# Tuning a minibinder against a guanylate cyclase domain

The surface this binder covers is a largely hydrophobic patch of strands, bordered by loops and a polar helix. It belongs to a guanylate cyclase domain-containing protein from Bilateria, and the 71-residue minibinder meets it with two helices and a trailing loop.

Target: MSINYNPHNNSHFWLLRDYFPAVVNVLNDLYTYFDNIIDHHDVYKVETIGDAYMVVSGLPIRNGDDHAKEIARMSLAVVRGMRQYNSPHVPQQQLKVRIGLHSGPCVAGVVGLKMPRFCLFGDTVNTASRMESHGSPLKIHVSSSTKALLDTFRTFRCELRGDIHMKGKGLVRTFWLLGEDQ

Starting binder: DEFKKEARALARELAKRILDGLDENKGSPKAKREVFSKLNDEALAEMKEFFDENGEDLEETADEFFYLLNQ

All structures and outcomes here come from computer prediction, with no assay behind them. Each variant is built on the best design so far, and only improvements carry forward.

## L19P + D63R + L69T

Binder L19 rests on target V111, R117 and C119, D63 makes a backbone hydrogen bond with target R62, and L69 grazes target V110. Modeling suggests that these changes cost affinity.

The variant cannot be placed reliably. Proline may disrupt the first helix, and arginine may be repelled by target R62, but the effects cannot be separated.

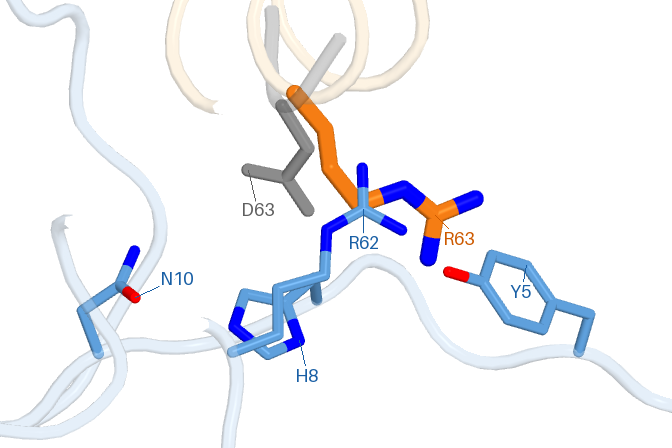
D63R on the earlier pose near target Y5 and R62, with the old side chain gray, the new one orange and target residues blue. Dashes in these pictures mark polar contacts in a single prediction; the text follows the consensus of the predictions, so the two can differ.

## D63A

Here only D63, the partner of target R62, changes. With D63A, the binder likely ranks alongside the starting design.

Its pose is uncertain, but the carboxylate seems dispensable, as might be expected for a contact involving backbone.

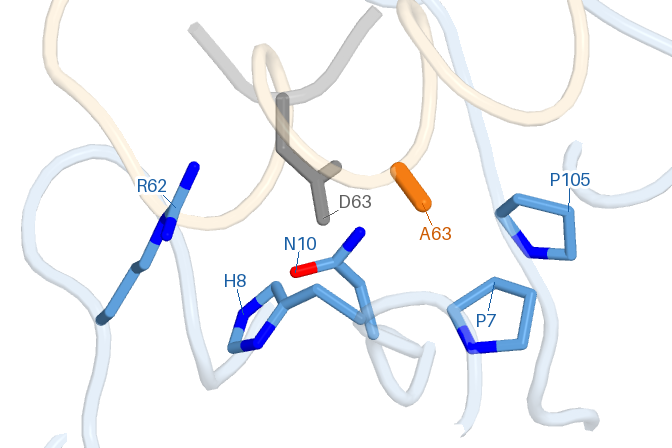
D63A on the earlier pose, near target R62 and P105.

## R33N + S37W + F66L

Binder R33 lies against target W14 and A52, hydrogen-bonds to S129 and pairs with E132. Binder S37 hydrogen-bonds to target N126 and R130, while F66 touches target L59 and A108. If all three change, binding is predicted to go down.

No dependable pose emerges. Asparagine lacks arginine's reach and charge, and tryptophan may crowd a polar site, though no single change can be blamed.

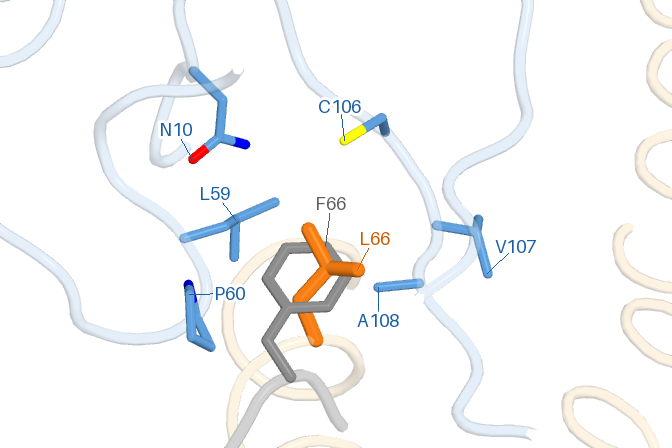
F66L on the earlier pose, near target L59 and A108.

## A11M + N40L + D41L

Binder A11 skims the target strands. N40 sits against target F121 and N126 and hydrogen-bonds to the G122 backbone, while binder D41 bonds to target N126. The prediction for this set is lower affinity.

The new contacts are unresolved. Leucine side chains cannot make those hydrogen bonds, which may contribute, as may methionine's bulk.

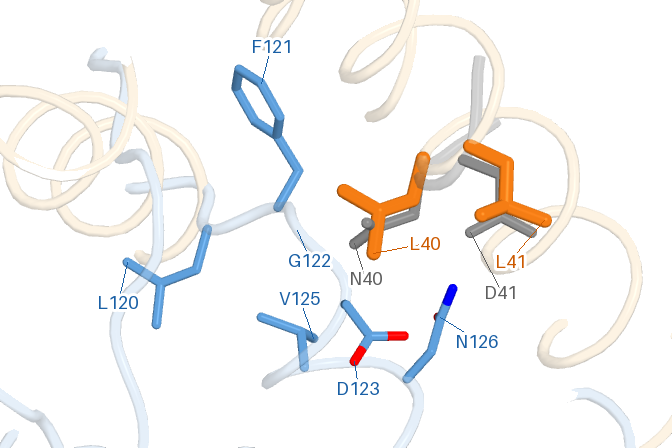
N40L and D41L on the earlier pose, near target F121, G122 and N126.

## L19F

Binder L19 covers target V111, R117 and C119. Once L19F is made, the modeled interaction is weakened.

Without a trustworthy pose, my guess is that a broad, rigid ring fits this spot less well than leucine.

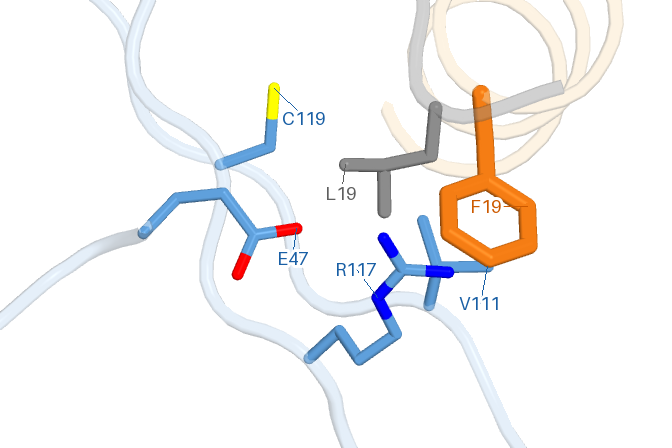
L19F on the earlier pose, near target V111, R117 and C119.

## Y67M

Binder Y67 leans on target R62 and hydrogen-bonds to it. Modeling suggests that the binder retains its affinity with Y67M.

Methionine finds no lasting partner, so the tyrosine contact probably adds little. The starting design stays.

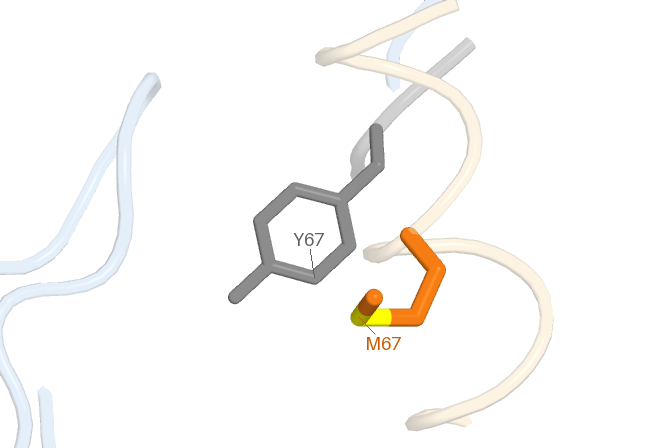
Y67M, with the old binder laid onto the new pose.

## A15L + E60K + L68D

Binder A15 touches target G109 and C119, whereas E60 and L68, in the binder's loop, have no steady partners. With these changes, the binder likely ranks far above the best design so far, and all three carry forward.

L15 keeps alanine's contacts and adds target V111, L120 and F121, although binder L22 leaves target I49. K60 and D68 remain unengaged. Better filling of the hydrophobic patch is the likeliest explanation, but A15L is not tested alone.

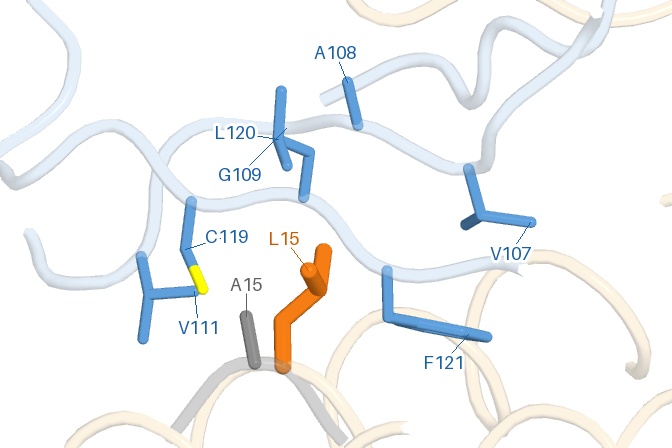
A15L among target G109, V111, C119, L120 and F121.

## F65Y

Binder F65 only brushes target N4 and R62. If F65Y is applied, binding is expected to stay flat.

Tyrosine makes no stable contact, so its added hydroxyl apparently has nothing to offer here.

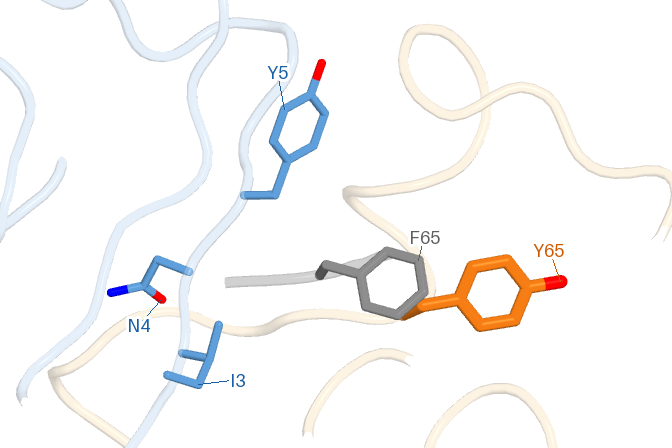
F65Y near target I3, N4 and Y5.

## A62T

Binder A62, in the loop, rests against target Y5. The computed affinity for A62T comes out higher, and the change is kept.

Threonine touches Y5 only lightly, so the contacts do not explain the gain.

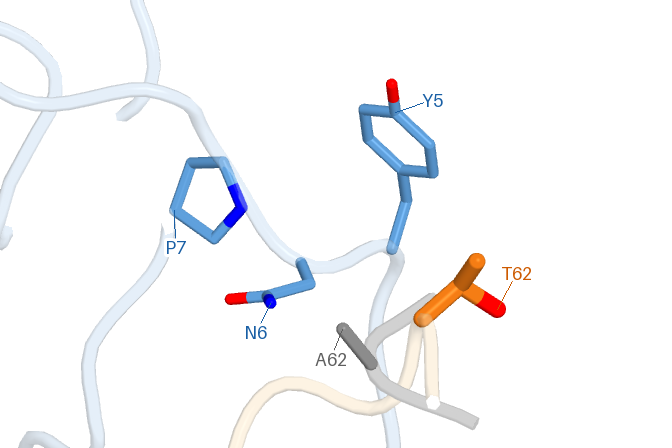
A62T near target Y5, N6 and P7.

## L44R

Binder L44, on the second helix, lies over target G122 and D123. Once L44R is made, the predicted interaction is undermined.

Arginine keeps G122 but forms no salt bridge with D123, while binder R12 picks up target M1. A nearby acid apparently does not make up for losing a hydrophobic side chain.

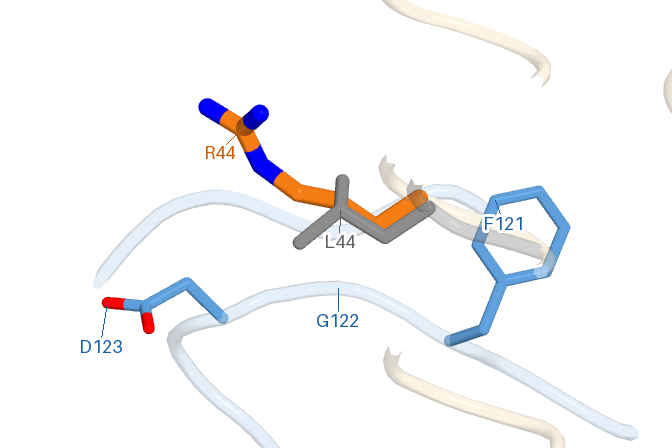
L44R near target F121, G122 and D123.

## L44W

The same leucine over target G122 and D123 now becomes tryptophan. Modeling suggests that the binder gains affinity, so W44 carries forward.

The ring keeps both contacts and extends to target C106, V107 and F121, probably burying more hydrophobic surface. Elsewhere, binder D41 gains a salt bridge with target R130, binder M47 reaches target F121, and binder E59 meets target P105.

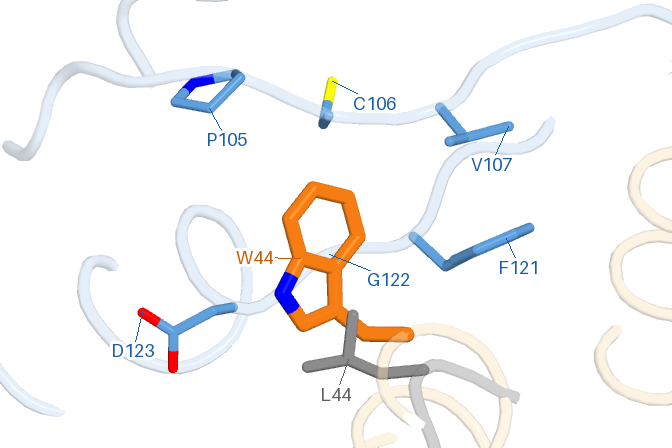
L44W with target C106, V107, F121, G122 and D123.

## W44Q

Binder W44 spans target C106, V107 and F121 through D123. With W44Q, the binder likely ranks far below the best design so far.

The pose becomes uncertain. Together with the arginine result, this suggests that the site rewards nonpolar bulk over a flexible polar side chain.

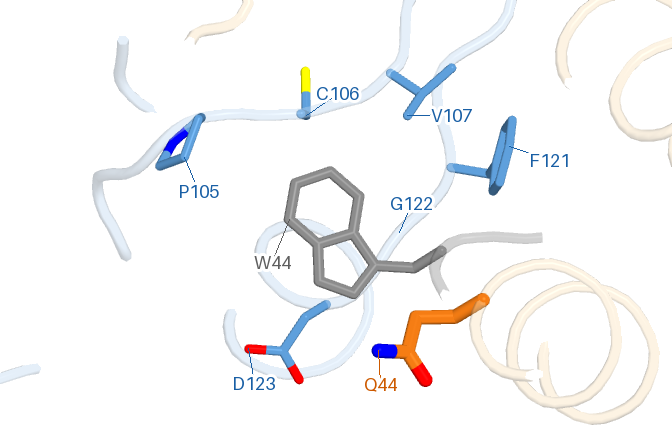
W44Q near target C106, V107 and F121.

## D23E + A43G + L69I

Binder D23 pairs with target R117, A43 sits on target F121, and L69 grazes target L113. If these changes are applied, predicted binding goes down.

E23 keeps the salt bridge, G43 nearly loses F121, and I69 brushes target M1. Among other shifts, binder W44 also leaves F121, and binder D41 approaches the like-charged target D123. Glycine may loosen the helix and uncover F121, but its role is not isolated.

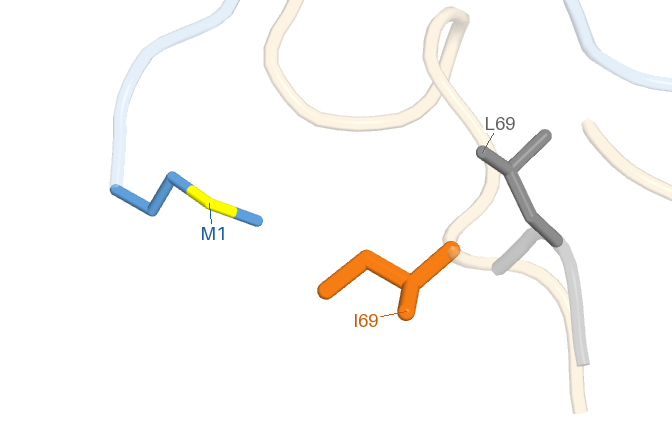
L69I near target M1, with the old binder laid onto the new pose.

## L19Q

Binder L19 still contacts target V111, R117 and C119. For L19Q, the predicted affinity is lower.

Glutamine loses V111 and the pose shifts, separating binder I18 from target C119 and binder K32 from target G50. Since phenylalanine also does worse, the position probably needs leucine's shape as well as its hydrophobicity.

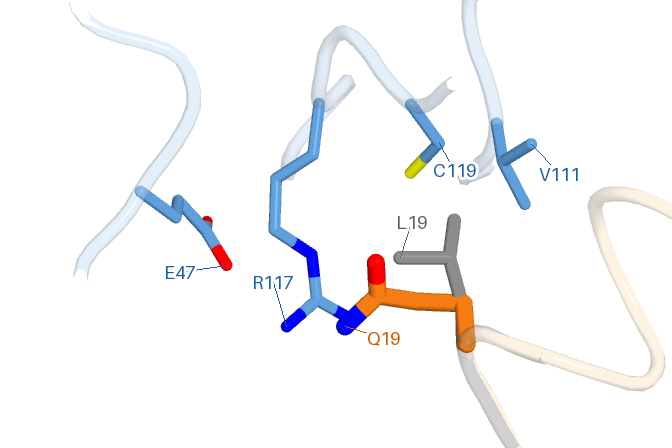
L19Q near target V111, R117 and C119.

## E64M

Binder E64 lies against target R62 in a salt bridge. Once E64M is made, the modeled interaction is about as strong as before.

Methionine settles on target I3 and V107 instead, while binder R33 gains a salt bridge with target D51 and binder E59 leaves target P105. The gains and losses may cancel.

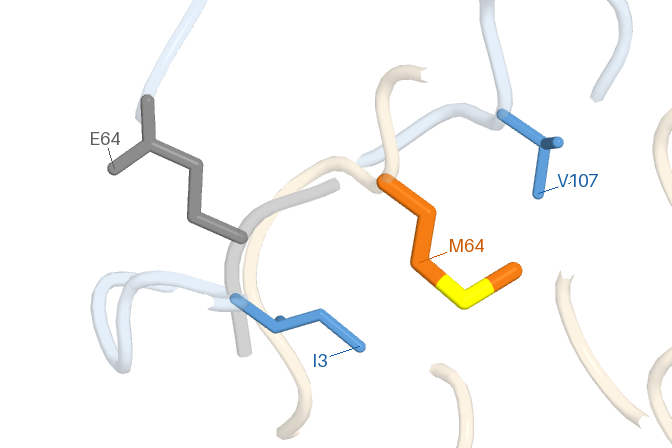
E64M near target I3 and V107, with the old binder laid onto the new pose.

## R12F

Binder R12 just reaches target V111. Modeling suggests that affinity holds steady with R12F.

Phenylalanine makes fuller contact with V111, but perhaps too near the interface edge to matter.

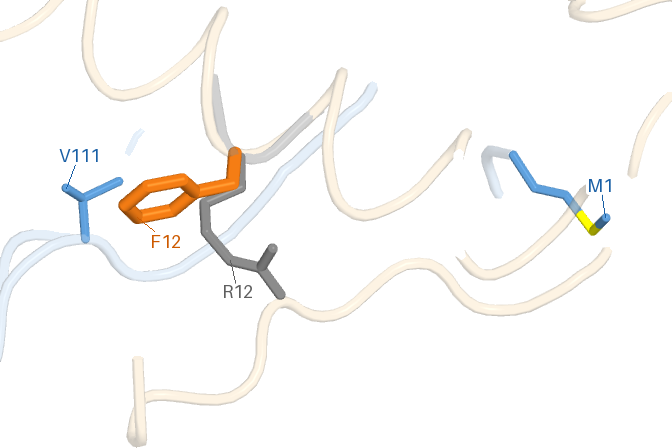
R12F near target M1 and V111.

## Y67L

Binder Y67 now rests on target S2, P60 and V110, with a backbone hydrogen bond to S2. With Y67L, the binder likely ranks level with the best design so far.

Leucine contacts target I3 and G109 instead. As with methionine earlier, the loop seems adaptable enough to do without tyrosine.

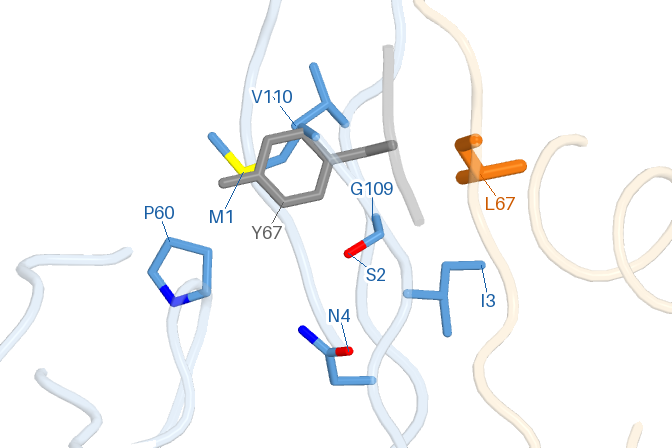
Y67L near target S2, I3, G109 and V110.

## What this target wants from a binder

The best design overall carries A15L + L44W + E60K + A62T + L68D. It has a confidently modeled interface and is predicted to bind far better than the start.

Final binder: DEFKKEARALARELLKRILDGLDENKGSPKAKREVFSKLNDEAWAEMKEFFDENGEDLEKTTDEFFYDLNQ

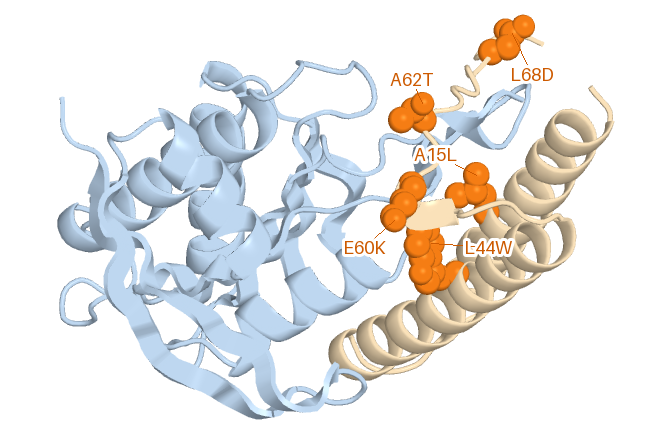
The final complex, with the target pale blue, the binder pale orange and side chains that differ from the start as orange spheres.

The predictions favor hydrophobic coverage of target V111, C119 and F121. On the binder, that means leucine at 19, tryptophan at 44 and probably leucine at 15, supported by L14, I18, A43 and M47.

They also favor keeping binder R33, S37, N40 and D41 polar, facing target N126, S129, R130 and E132, although that evidence comes from combined changes. The binder's loop tolerates the single changes tried at 63, 64, 65 and 67, and prefers threonine to alanine at 62 for unclear reasons.

The predictions argue against phenylalanine or glutamine at 19 and arginine or glutamine at 44. Less directly, they also discourage helix-weakening proline at 19 or glycine at 43.